# Swaps in a nanobody against a cyanobacterial phycobilisome protein

The target is a phycobilisome protein from Cyanobacteriota.

Target sequence: MLQDARTIRYYQRITDTLVDYWHKGYRSDELRLYLEGYITSLRHSGAIESYLINQLEQESLRFLYDTSNFVVAQPEVETDYY

Starting nanobody, numbered sequentially along the chain: QVQLQESGGGLVQPGGSLRLSCAASGFTFSYKWISWVRQAPGKGLEVVSDISHRGDVKYYADSVRGRFTISRDNAKNTLYLQMNSLKPEDTAVYYCAKIRYEVDDFEVLYRGPGTQVTVSS

A model of the two together, with the target as the first chain:
């Protein structure tokens, strides 16, 4: 679990984007490529320490492979509050 | 088209509690991290708390950790903030907002009109 404040903020940006892209029709290969590019950019920039980048990558991959994160957003239309 | 509407603010004494709500429409609420952001009188915006799209990951500013609880109900398109042990320093307008983090700051992409919380001794 991420605990560093800056790493958590990167995680939010990554996961927002992964969900957005999935709903635009992108799937596993495109999403992994996005994630690899983002992580590579962080490593090259030196924005945070490598062990934190490794944790961020691990948690982001865990998010990507949890299929419950990528559900169709119509449940609130089809499953009313009653 | 995007609408966020906060409610539940008010005047409360120190140590008191309030529960804020935010009704969302015009976008797919369940896809997004969403945040509570506040602005104290004469101050800039501060991110109070963030919650992931499924509600399973939550972040809190240090000043509110242990006192505030963020939650969401995606079936009702509603965001909540339970505020306990309120302090005069919590006096602010509270906004339900979609933000985007930058390296040292954040950008508010959209927000509601806000709800006033006043904690007075």
């Amino acid at each position: 679990m991420l605990q560093d404040a800056r790493t958590i903020r990167y995680y939010q940006r990554i996961t927002d984007t992964l969900v957005d892209y999935w709903h635009k029709g992108y799937r596993s290969d495109e999403l992994r490529l996005y994630l690899e590019g983002y992580i590579t950019s962080l490593r090259h920039s030196g924005a945070i320490e490598s062990y934190l980048i490794n944790q961020l990558e691990q948690e982001s991959l865990r998010f990507l492979y949890d299929t419950s994160n990528f559900v169709v957003a119509q449940p609130e239309v089809e499953t009313d509050y009653y | 088209q995007v609408q966020l509407q906060e409610s539940g603010g008010g005047l409360v004494q120190p140590g008191g509690s309030l529960r804020l709500s935010c009704a969302a429409s015009g976008f797919t609420f369940s896809y997004k991290w969403i945040s509570w952001v506040r602005q104290a009188p004469g101050k800039g915006l501060e991110v109070v708390s963030d919650i992931s799209h499924r509600g399973d990951v939550k972040y809190y500013a240090d000043s509110v950790r242990g006192r505030f609880t963020i939650s969401r109900d995606n079936a009702k398109n509603t965001l909540y903030l339970q505020m306990n042990s309120l302090k005069p320093e919590d006096t602010a307008v509270y906004y339900c907002a979609k933000i985007r983090y930058e390296v040292d700051d954040f950008e508010v992409l959209y927000r509601g009109p806000g709800t006033q919380v006043t904690v007075s001794s």

Every structure and binding effect described here is predicted by computation, not measured.

## Trial 1: W33Y

Swapping the binder's Trp33, in CDR1, for tyrosine comes out far behind in the prediction. Tryptophan rests against target Tyr11, Gln12 and Asp16, hydrogen-bonds to Thr15, and bonds through its backbone to Asp16. With tyrosine, no reliable complex emerges, suggesting that a smaller ring cannot replace the indole. The starting design remains the template, the best design so far and the base for the next swap.

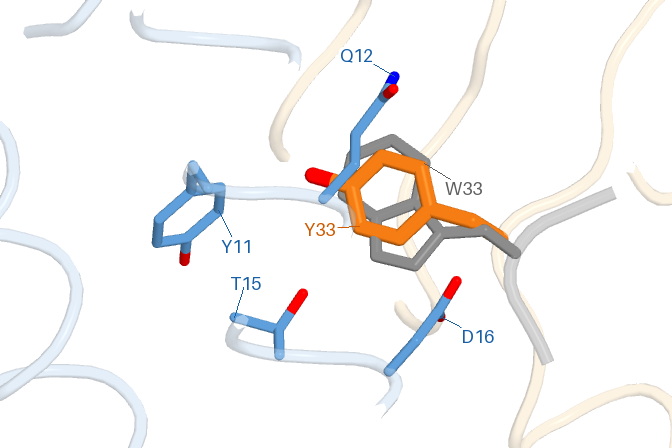
W33Y with target Tyr11, Gln12, Thr15 and Asp16, showing the old side chain in gray, the new in orange and target residues in blue. Dashes in these pictures mark polar contacts in a single prediction; a bond that most other predictions lack is treated as absent in the text.

## Trial 2: S30R

Arginine in place of CDR1's Ser30 comes out about level, so the template stays. Either residue only grazes target Ala73. The binder shifts, gaining contacts with target Ile8 and Tyr11 but losing a hydrogen bond to His23, changes that may offset each other.

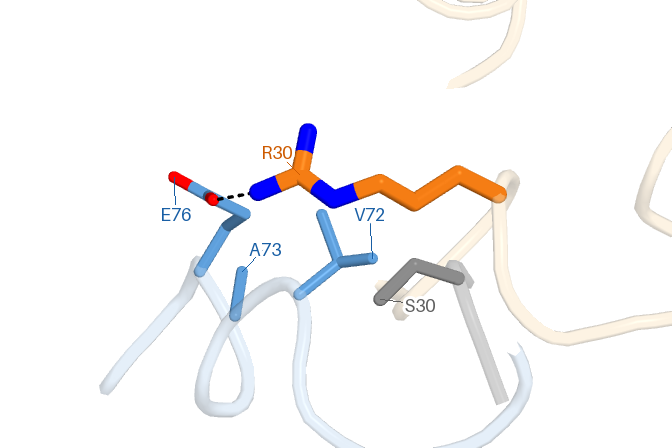
S30R with target Val72, Ala73 and Glu76.

## Trial 3: Y31S

The prediction is also about even when CDR1's Tyr31 becomes serine, and the template is unchanged. Tyrosine lies against target Val19, His23 and Ala73 and hydrogen-bonds to His23, whereas serine scarcely reaches the surface. Either those contacts are worth little, or the shifted pose compensates by bringing binder Trp33 and Val57 onto target Ile8.

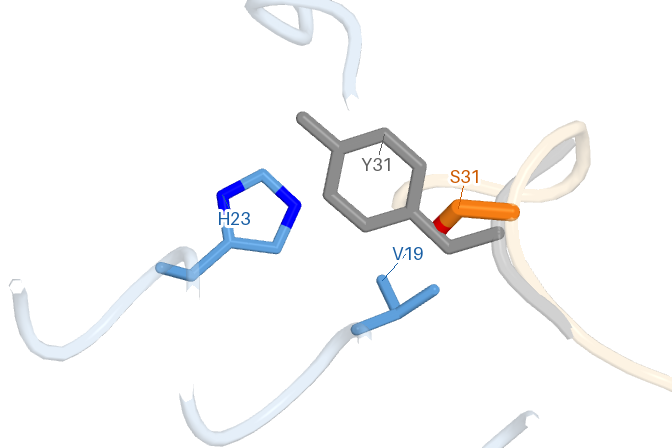
Y31S with target Val19 and His23, the old binder overlaid on the new pose.

## Trial 4: W33R

With arginine replacing binder Trp33, the design falls far behind in the prediction and is dropped. Again the binder cannot be placed with confidence. A flexible, charged chain is probably a poor substitute for a broad ring lying along the target helix from Tyr11 to Asp16.

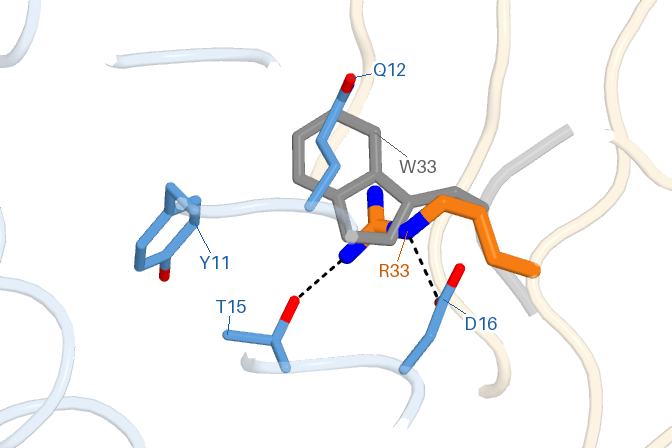
W33R with target Tyr11, Gln12, Thr15 and Asp16.

## Trial 5: Y31L

Leucine in place of binder Tyr31 comes out far ahead in the prediction and enters the template. It gives up the hydrogen bond to target His23 and settles against Phe70, Val71 and Val72, where a helix runs into a loop. Nearby, binder Thr28, Lys32 and Trp33 gain contacts with target Val72, Val19 and Ile8, respectively, although CDR2 loses some around target Ser68 and Asn69. Burying a branched, nonpolar side chain in this hydrophobic patch plausibly outweighs the losses.

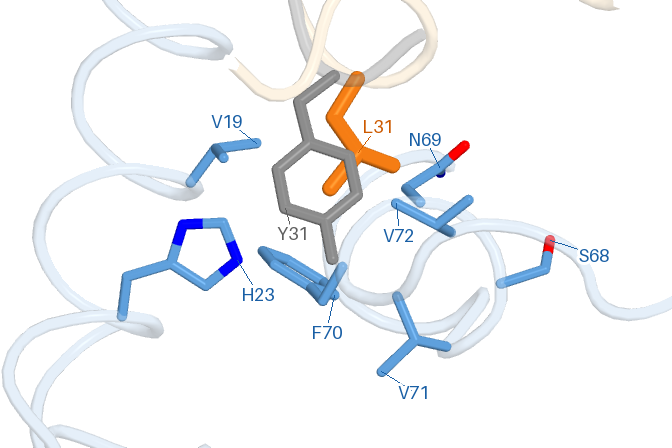
Y31L with target Val19, His23 and Ser68 through Val72, the old binder overlaid on the new pose.

## Trial 6: S30M

Changing binder Ser30 to methionine puts the design behind the new template. Methionine leans on target Val72, which serine only brushes, but binder Thr28 loses its own contact there, and binder His53 stops resting on target Asn69. The longer chain seems to trade contacts more than add them, and serine stays.

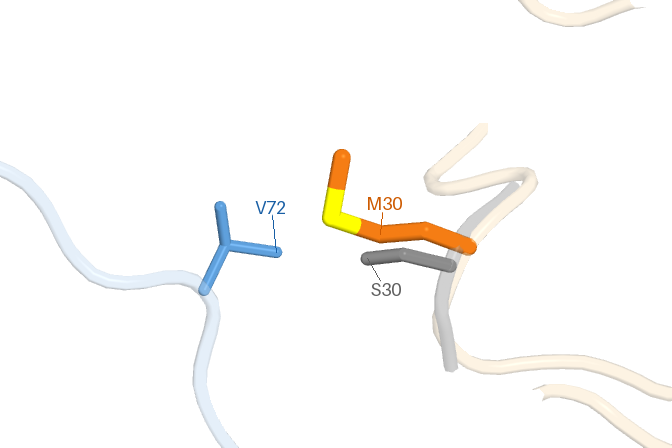
S30M with target Val72.

## Trial 7: Y101D

Aspartate for Tyr101, in CDR3, comes out behind in the prediction and is not kept. It forms a salt bridge with target Arg9 and preserves the backbone hydrogen bond to Arg13, but loses tyrosine's contact with Gln12. A charge pair must pay for shedding water, so it may be worth less here than the surface a ring covers.

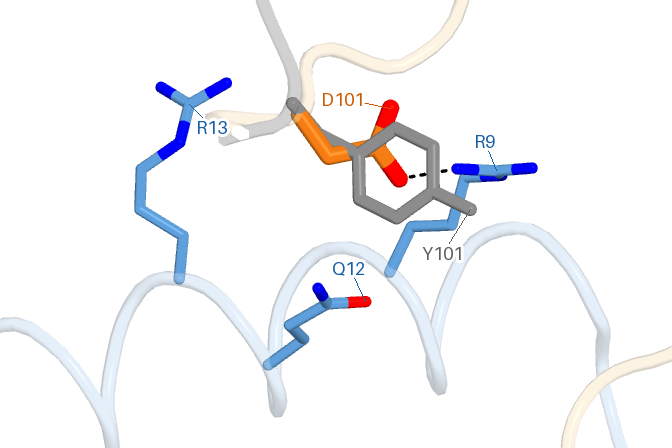
Y101D with target Arg9, Gln12 and Arg13.

## Trial 8: H53Q

The prediction puts glutamine ahead of histidine at position 53, in CDR2. Histidine touches target Phe63 and Asn69 and hydrogen-bonds to the latter. Glutamine keeps the Phe63 contact and bonds to target Thr15 instead, perhaps because its flexible amide finds better geometry there. The template now carries Y31L and H53Q.

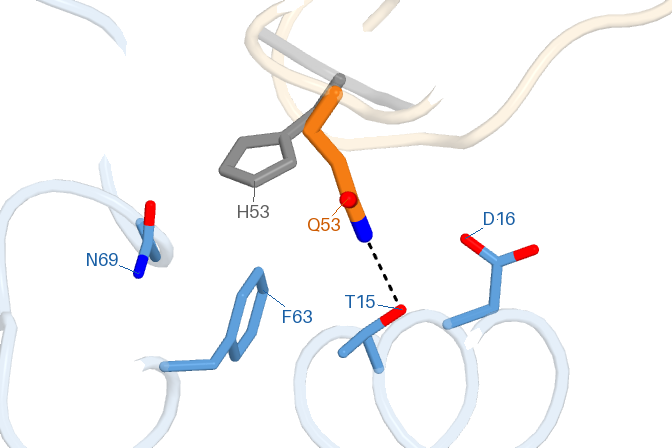
H53Q with target Thr15, Asp16, Phe63 and Asn69.

## Trial 9: K58I

Replacing CDR2's Lys58 with isoleucine leaves the prediction about level, and lysine is retained. Both side chains merely skim target Ile8, so exchanging charge for hydrophobic bulk probably has little to act on.

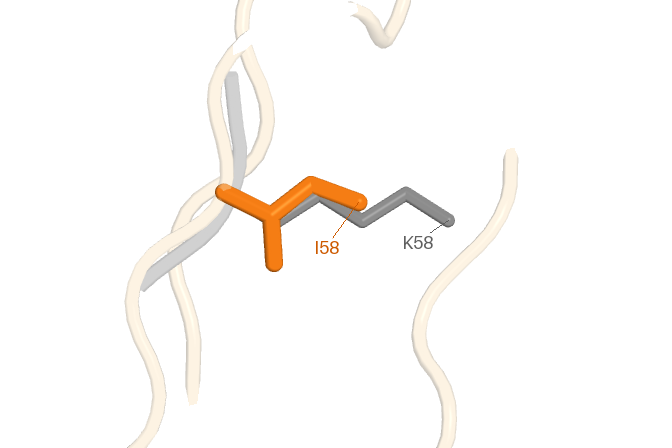
K58I, with no target residue near enough to draw.

## Trial 10: S30F

Phenylalanine at binder position 30 comes out behind the template and is set aside. Serine's faint touch on target Val72 gives way to no lasting contact. Binder Thr28 also leaves Val72, while binder Lys32 gains contact with target Asp16. The ring appears to add bulk without finding a partner.

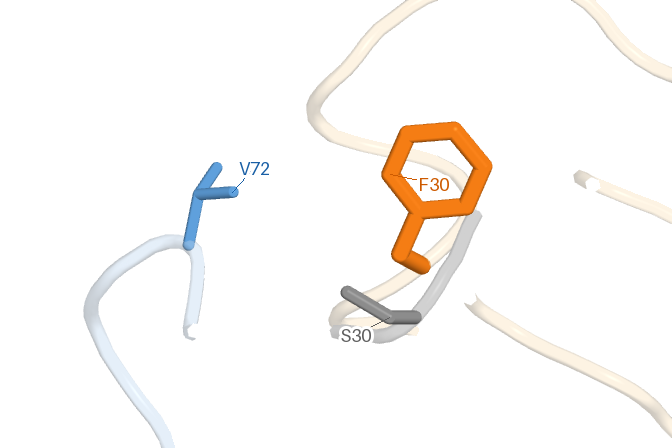
S30F with target Val72.

## Trial 11: Y101D

Tried on the template that now has Gln53, aspartate for binder Tyr101 again lands behind in the prediction. The salt bridge to target Arg9 forms, but both the Gln12 contact and the backbone bond to Arg13 disappear. Binder Asp50 and Tyr59 also engage Arg9, while binder Leu31 and Arg100 lose touch with target Val19 and Arg13, respectively. Extra charge pairing evidently does not make up for the ring, which stays.

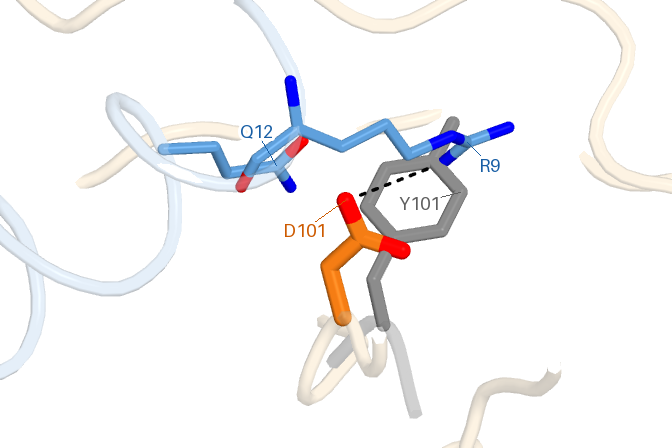
Y101D with target Arg9 and Gln12.

## Trial 12: R54Y

When CDR2's Arg54 becomes tyrosine, the design comes out far behind in the prediction. Arginine makes a salt bridge with target Asp66 and hydrogen bonds to Ser68 and Asn69. Tyrosine still bonds to Asn69 and to the backbone of Ser68, but offers Asp66 no positive charge. That missing pair is the likeliest cost, and the template keeps arginine.

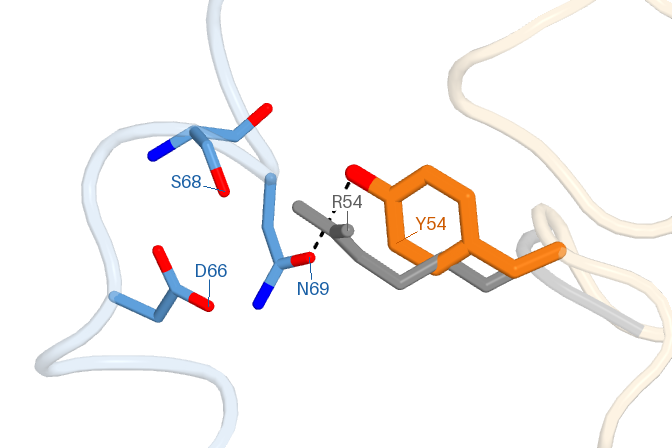
R54Y with target Asp66, Ser68 and Asn69.

## Trial 13: L31Y

Returning binder Leu31 to tyrosine sends the design far behind the template, so leucine stays. Tyrosine keeps contact with target Val19 and hydrogen-bonds to His23 and Gln74, but abandons Phe70, Val71 and Val72. Binder Thr28 comes off Val72 too. This mirrors trial 5 and suggests that the hydrophobic patch matters more than those polar bonds.

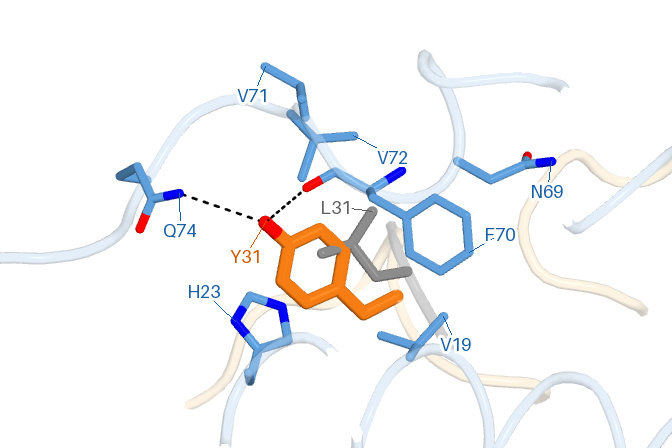
L31Y with target Val19, His23, Asn69 through Val72, and Gln74.

## Trial 14: S30L

Leucine for binder Ser30 finishes behind in the prediction and is discarded. It presses on target Val72 more fully than serine does, and binder Phe27 joins it there as Thr28 withdraws. As with methionine, reaching Val72 from this position brings no predicted benefit.

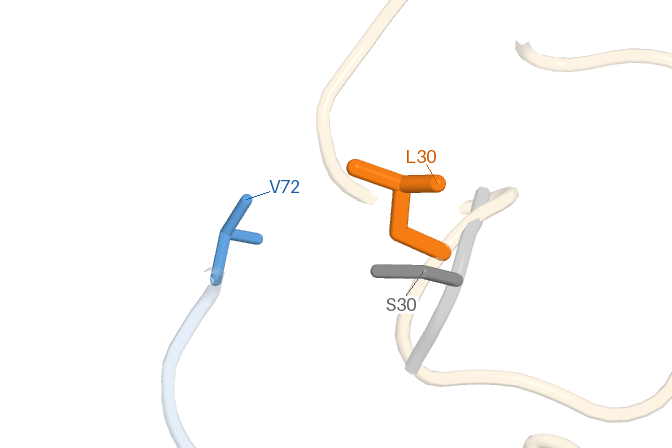
S30L with target Val72.

## Trial 15: L31W

The swap of binder Leu31 to tryptophan comes out far behind, leaving the template as it is. Like tyrosine, tryptophan sits against target Val19 and His23, hydrogen-bonds to His23, and misses Phe70, Val71 and Val72. Hydrophobic character alone seems insufficient, since both large aromatics end up away from the patch that leucine fits.

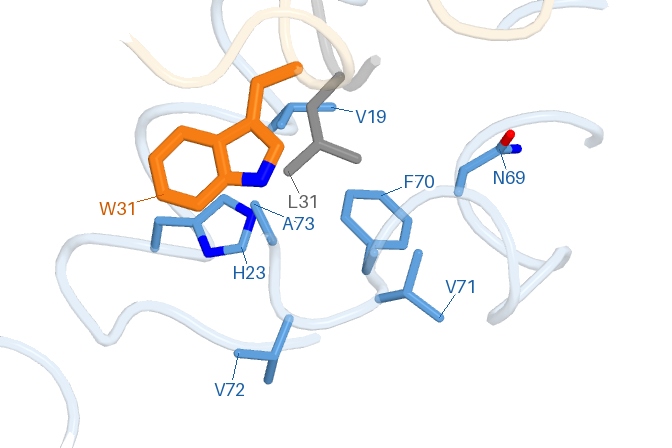
L31W with target Val19, His23 and Asn69 through Ala73.

## Trial 16: S30P

Proline at binder position 30 runs about even with serine in the prediction and is not adopted. It makes fuller contact with target Val72, while binder Thr28 loses its hold there. Methionine, phenylalanine and leucine cause the same loss, so that alone cannot explain why they fall behind. Proline's compactness may help, but the contacts do not settle the matter.

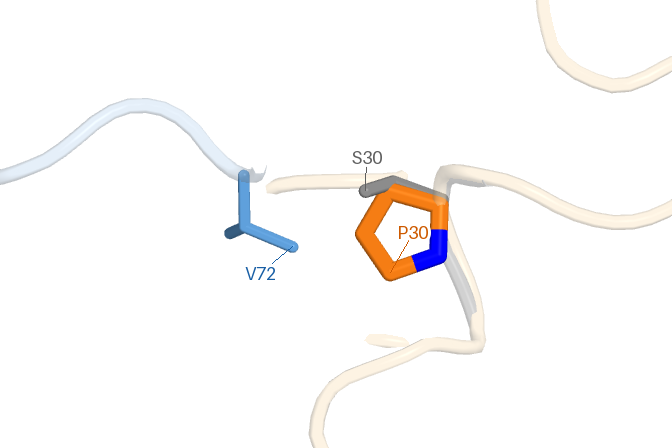
S30P with target Val72.

## Trial 17: V103G

Glycine in place of CDR3's Val103 comes out ahead in the prediction and is kept. Valine has no stable target contact, and glycine only brushes target Arg9, so the gain is probably indirect. Binder Asp104 gains a salt bridge to Arg9, and binder Lys32 settles against target Asp16. The Lys32 contact also appears in variants that fall behind, making the salt bridge the better explanation. Glycine's backbone freedom may let the loop position its neighbor.

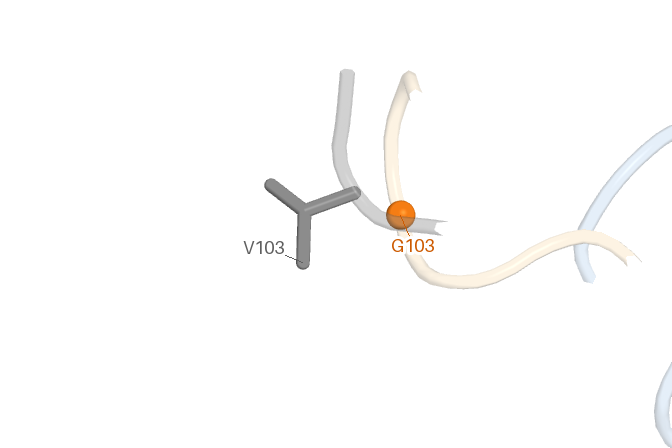
V103G, with no target residue near enough to draw.

## The final design: Y31L, H53Q and V103G

The best design overall carries these three swaps. It comes out far ahead of the start in the prediction, with a confidently modelled interface.

Final sequence: QVQLQESGGGLVQPGGSLRLSCAASGFTFSLKWISWVRQAPGKGLEVVSDISQRGDVKYYADSVRGRFTISRDNAKNTLYLQMNSLKPEDTAVYYCAKIRYEGDDFEVLYRGPGTQVTVSS

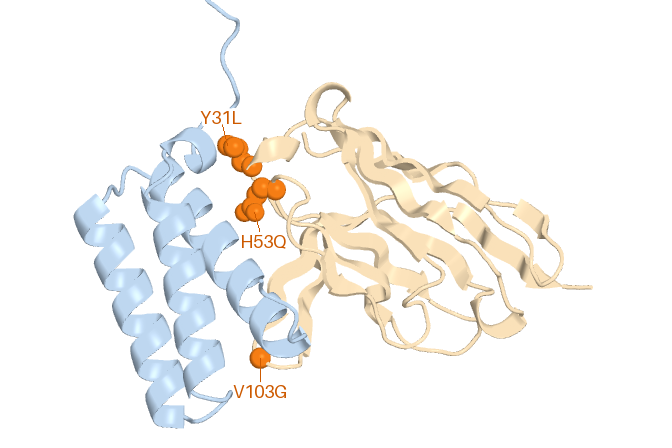
The whole final complex, with the target pale blue, the binder pale orange and the side chains that differ from the start as orange spheres.

## What this target wants from a binder

In CDR1, the predictions favor tryptophan at position 33, spread along the target helix from Ile8 to Asp16, and leucine at 31, against target Phe70, Val71 and Val72. In CDR2, they favor glutamine at 53, bonding to target Thr15, and arginine at 54, near target Asp66, Ser68 and Asn69. In CDR3, they favor tyrosine at 101, over target Arg9 and Gln12, and flexible glycine at 103.

Complementary charges surround these contacts in the model, though they are not swapped directly. Binder Lys32 and Lys98 pair with target Asp20 and Asp16, while binder Glu102 and Asp104 meet the target's Arg6, Arg9 and Arg13.

The predictions argue against tyrosine or arginine at binder position 33, large aromatics at 31, tyrosine at 54, aspartate at 101 and bulky hydrophobic side chains at 30. At positions 31 and 101, a new hydrogen bond or salt bridge does not appear to repay the close fit it displaces.